Student: The target is a DC1 domain-containing protein from Brassicaceae: MRDEVRSIPSQTSPPVDVECLNTHEHQLHLVPRLIDFTCNACGTQGNRNPYFCLPCNFMIHRECIDLPRVININRHDHLISYTPRLGHGEWKCRVFRKKVEGFYGAYSCSKCATFAVHARCATRTGVWDMVEREGTPEEEEIVP

The starting binder is a nanobody: EVQLVESGGGLVQAGGSLRLSCVASGITIEDHLLAWYRQPPGNERDWVATIYLERTGYADSVKGRFTVSRDNAKNTLYLQMNSLEPEDTATYYCWDRRHRIWGQGTLVTVSS

The two are predicted to dock like this:
């Protein structure tokens, strides 16, 4: 069958398939429905339109697809990086001052073992300077 | 193929305005983290502005003068530059975080 939808601009429609390499190695698919879920990328509730990997039962918010990997925030002296899982421990968000669940993604510091920030708190307006420290052109490595 | 193409650069007098465009092809950019960078002649590439969902951020040197925006219907990122200064002279690049790709750049020259 070579019947195909004529070129309809879908500029107002969210993408149906995305890759989110920081949090999940498989392609995610949009579920355009009202569905209650806990976002695997940030640990907060969602109620609609998750991006989903069915084999892995992995769901994220649309707004969590492009969570930056390495950032600087005005609440910490070192760069912090996204980790998909903090692991065991008692974690307290340095921005929100509430518990950070170790099962979900968060920002941590390689130099400060107890530092943790919720993914949504670390990327909030007024906290993050809006510059991702990796994926920018200023750090071309020259290895002799 | 995914491409970003900047346009709108040129020669402008100090105090003038320009609007840069970055047209994306091969992708829809609606919810991407997008940024403008600039490289002054003989210098390193500097961050200018970022747009991510409804959030925006600006370098201190351009805050209040530059505005980043996007038009999802046109799949285009914009940089409105007002009150231009000679120090704004640079090649301006757009960047798409999701695909980690750069445009080829558009030159802005601000004469005193």

How does it sit?

Tutor: Structures and outcomes here all come from computation, not measurement. Numbering each chain sequentially, the binder's D31 in CDR1 pairs with target R62, while R97 and R98 in CDR3 pair with target E132 and D66. CDR2 lies along target E63, W128 and M130, and the framework reaches P137. Each variant is compared with the incumbent, the best design so far.

Student: Take L to M at position 33 with Y to R at position 52. Is the prediction better, worse or a tie?

Tutor: Better, so both are kept. M33 retains the backbone hydrogen bond to target D66 and packing against W128. R52 still bonds to target E63's backbone and touches W128, but no longer D66. Its positive charge may suit this acidic patch, though neither substitution can be credited alone.

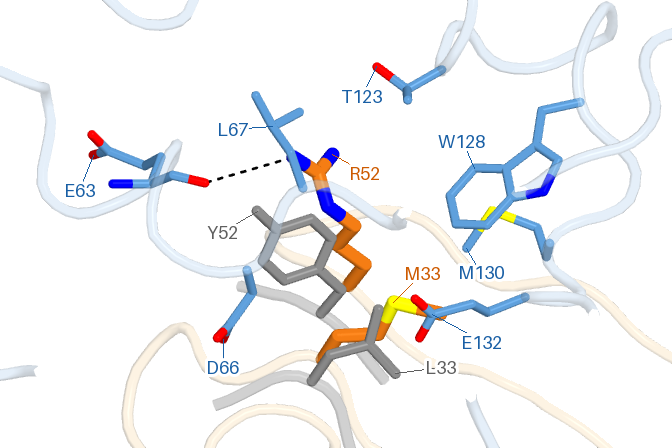
Positions 33 (L to M) and 52 (Y to R) near target E63, D66 and W128, with old side chains gray, new ones orange and target residues blue. Each close-up shows one of several predicted models, with close polar atoms joined by dashes; the text follows the consensus of the predictions, so the two can differ.

Student: True or false: M to N at position 33 changes predicted binding very little.

Tutor: False; it deteriorates sharply, and no reliable pose emerges. Short, polar asparagine probably cannot replace methionine against target W128.

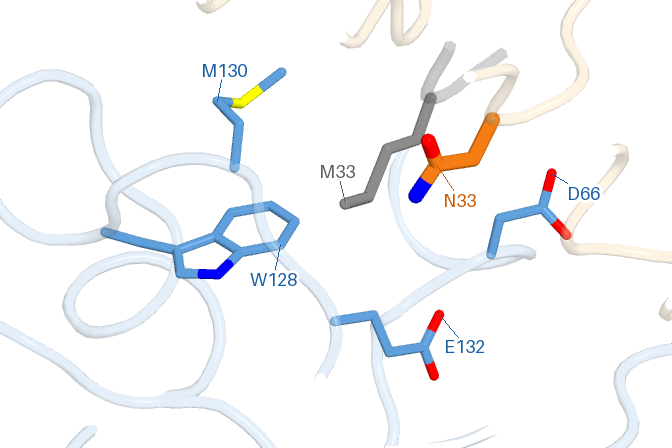
M to N at position 33, beside target D66 and W128.

Student: Does D to S at position 31 enhance predicted binding?

Tutor: No, it reduces it. Serine still touches target R62 but loses the salt bridge, which a new hydrogen bond from binder R55 to target T125 apparently cannot offset.

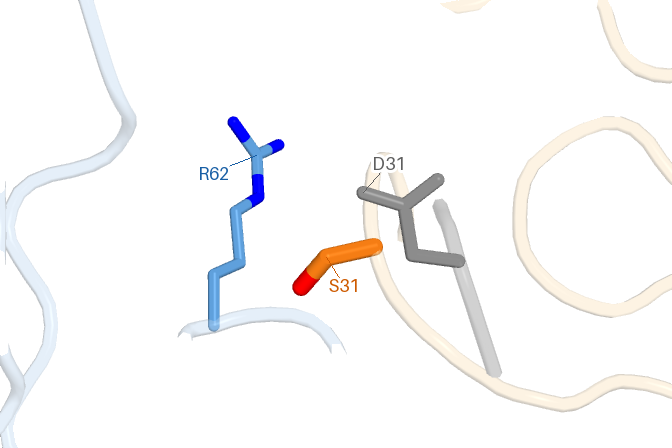
D to S at position 31, beside target R62.

Student: Is L to K at position 53 bad news for predicted binding?

Tutor: Yes, very: the binder finds no convincing placement. This CDR2 leucine rests against target E63. Lysine might seem a natural partner for glutamate, but nonpolar packing may matter more here.

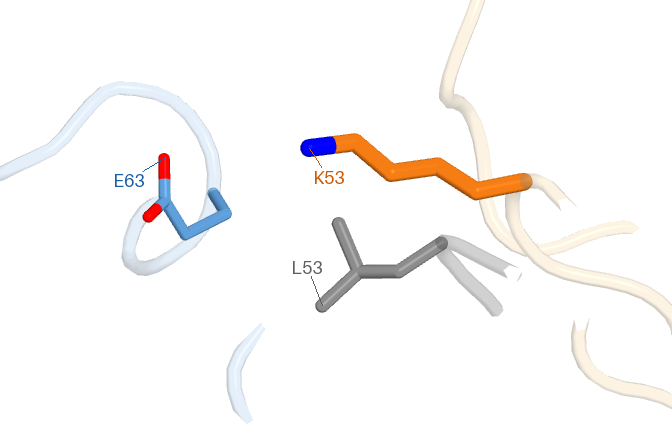
L to K at position 53, beside target E63.

Student: How would you tag the prediction for G to N at position 57?

Tutor: Better, and it joins the incumbent. Glycine only grazes target M130; asparagine packs against it and hydrogen-bonds to D129's backbone, plausibly anchoring CDR2. Binder R55 also gains a bond to target T125, while W47 leaves M130.

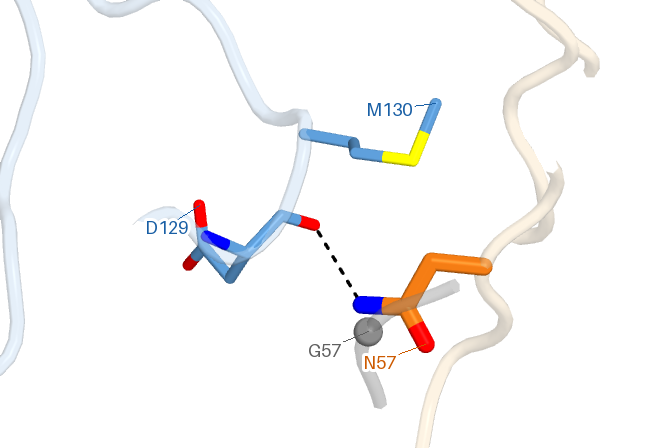
G to N at position 57, beside target D129 and M130.

Student: True or false: R to Y at position 97 hardly alters predicted binding.

Tutor: False; it deteriorates. Tyrosine stays against target E132 but gives up the salt bridge and the hydrogen bond to L67's backbone. Packing without polar bonds seems insufficient here.

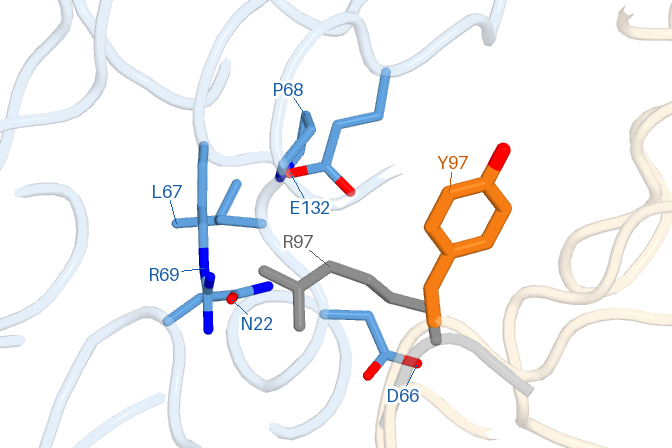
R to Y at position 97, near target L67 and E132.

Student: Is M to L at position 33 expected to enhance binding?

Tutor: No, it greatly reduces it, leaving no dependable pose. Leucine sits there in the starting design, but the binder now carries R52 and N57. In that setting, flexible methionine may fit against target W128 where branched leucine cannot.

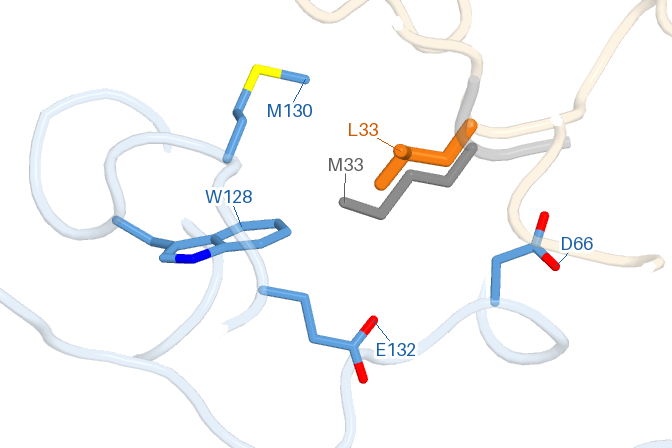
M to L at position 33, beside target D66 and W128.

Student: Is I to F at position 51 bad news in the model?

Tutor: Yes. This CDR2 isoleucine only brushes target M130, and phenylalanine makes no consistent contact. The contacts hardly explain the decline; the ring might disturb the loop itself.

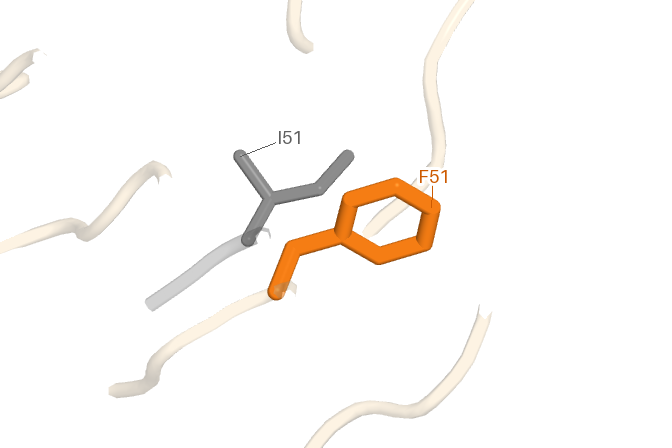
Close-up of I to F at position 51.

Student: Better, worse or a tie for T to V at position 28?

Tutor: Predicted far worse. This CDR1 threonine just skims target T12, and valine makes no lasting contact. Binder R52 and L53 lose their packing on target W128 and E63, so the effect may be indirect, perhaps through loop shape.

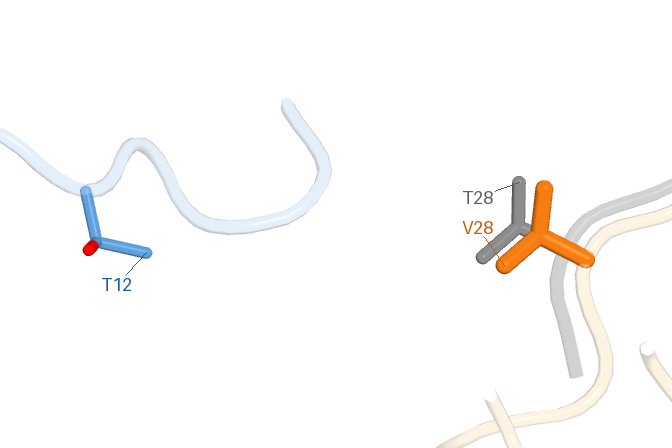
T to V at position 28, near target T12.

Student: True or false: R to T at position 52 with L to I at position 53 changes predicted binding little.

Tutor: False; it falls steeply, with no trustworthy pose. The original pair contacts target E63 and W128. Two beta-branched side chains may fit poorly there, but their effects cannot be separated.

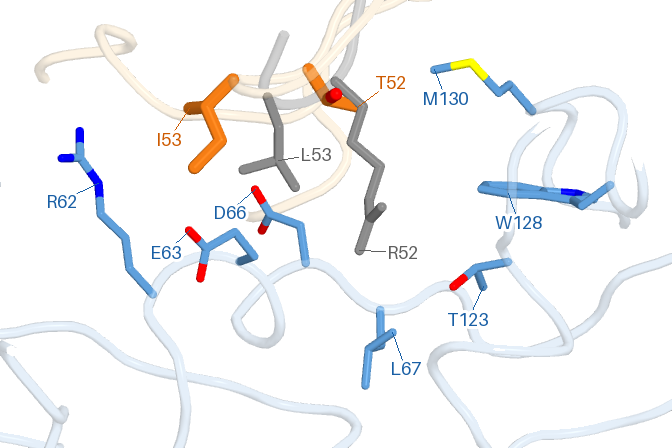
R to T at position 52 and L to I at position 53, near target E63 and W128.

Student: Does L to F at position 53 with R to N at position 55 enhance modelled binding?

Tutor: No, it reduces it. F53 still meets target E63, and N55 keeps contact with T125 and M130, but the bond to T123's backbone disappears. Either asparagine's shorter reach or phenylalanine's bulk could be responsible.

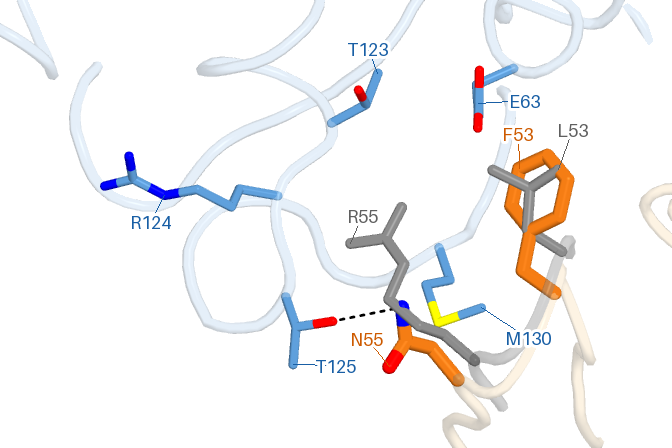
L to F at position 53 and R to N at position 55, near target E63, T123, T125 and M130.

Student: Is R to N at position 97 bad news for predicted binding?

Tutor: No, it's good news, and it is carried forward. Asparagine trades the salt bridge to target E132 and the bond to L67 for hydrogen bonds to N22 and E132. Binder R52 gains a bond to target D66's backbone, and R55 and R100 add packing. A compact polar group may let the binder settle closer.

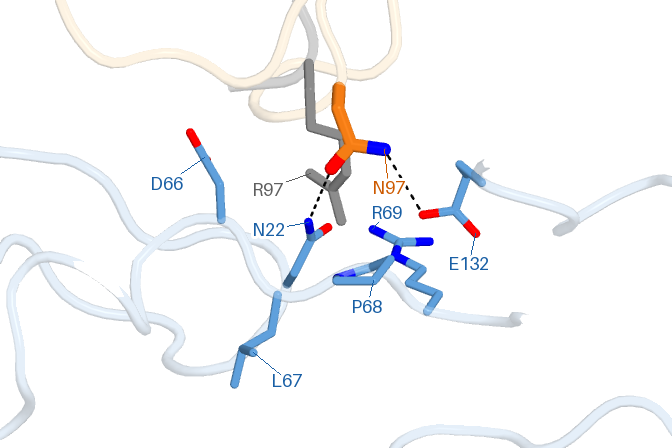
R to N at position 97, near target N22, L67 and E132.

Student: Which tag does the prediction give N to Y at position 57?

Tutor: Worse, by a wide margin. Tyrosine still touches target M130 but loses the bond to D129. The pose shifts, breaking backbone bonds to target M130 and D66 from binder T50 and R52. The ring is probably too large.

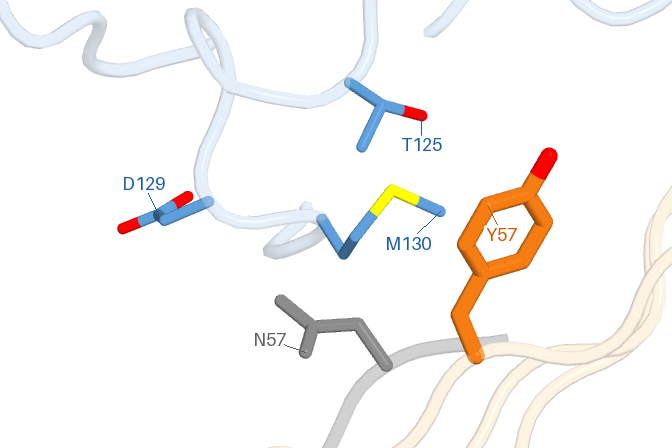
N to Y at position 57, beside target D129 and M130.

Student: True or false: R to K at position 98 makes little predicted difference to binding.

Tutor: False; it deteriorates badly, and no credible pose remains. Arginine lies against target I65 and salt-bridges D66. Lysine keeps the charge, so arginine's reach or flat, multiply bonding tip likely matters.

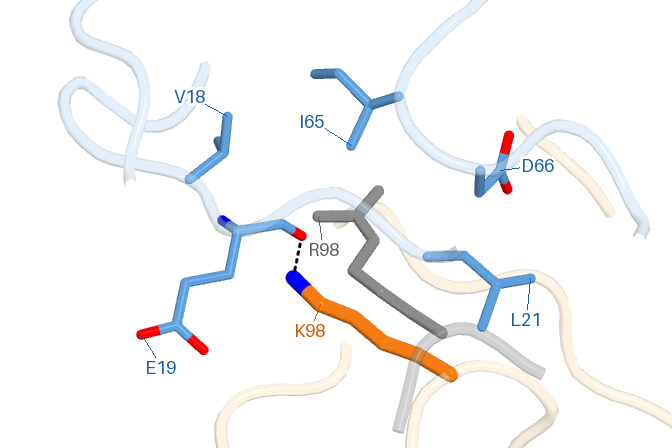
R to K at position 98, beside target I65 and D66.

Student: Does R to G at position 52 with N to D at position 97 enhance predicted binding?

Tutor: No, it reduces it drastically, leaving the pose uncertain. Glycine removes a side chain that meets target W128, while aspartate would bring negative charge beside E132. Either could be to blame.

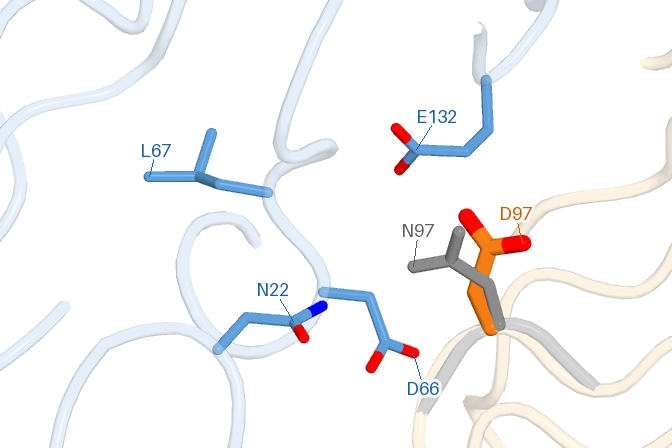
N to D at position 97, overlaid on the incumbent's pose near target N22 and E132.

Student: Is R to K at position 55 bad news for predicted binding?

Tutor: No, neither good nor bad, so the incumbent stays. Lysine keeps the bond to target T125 and packing on M130. The bond to T123 goes, as does binder R52's to target D66, so both seem dispensable in this variant.

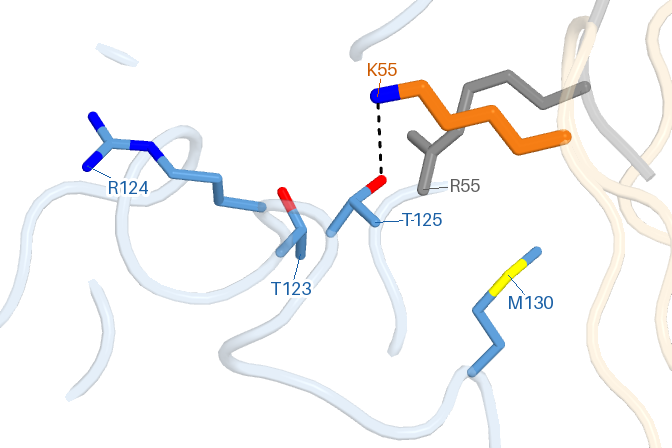
R to K at position 55, near target T123, T125 and M130.

Student: Which design comes out best?

Tutor: The one carrying M33, R52, N57 and N97, predicted to bind far better than the start, with a confidently modelled interface: EVQLVESGGGLVQAGGSLRLSCVASGITIEDHMLAWYRQPPGNERDWVATIRLERTNYADSVKGRFTVSRDNAKNTLYLQMNSLEPEDTATYYCWDNRHRIWGQGTLVTVSS

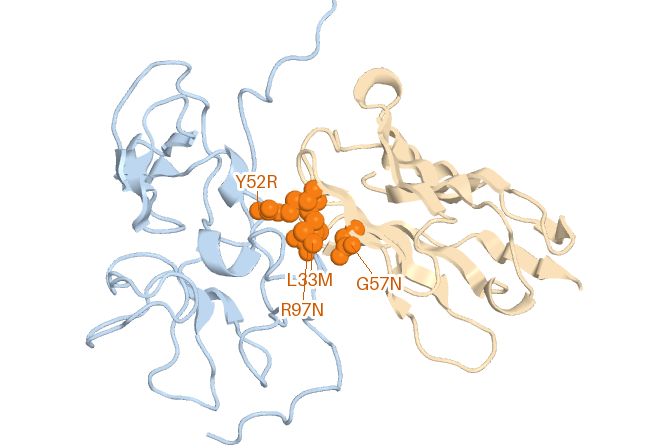
The final complex, target pale blue and binder pale orange, with side chains that differ from the start as orange spheres.

Student: So what does this target want?

Tutor: The predictions favor a binder that grips target R62 to D66 and T125 to E132. On the binder, that means an acid at 31 for R62, leucine at 53 against E63, methionine at 33 beside arginine at 52 against W128, and arginine at 98 for D66. Compact, neutral asparagines suit 57 and 97, bonding to target D129 and to N22 and E132, while 55 accepts arginine or lysine.

They disfavor aromatic rings at 51, 57 and 97, lysine at 53 or 98, and asparagine or leucine at 33 in this setting. They also favor keeping T28, despite its slight contact with the target.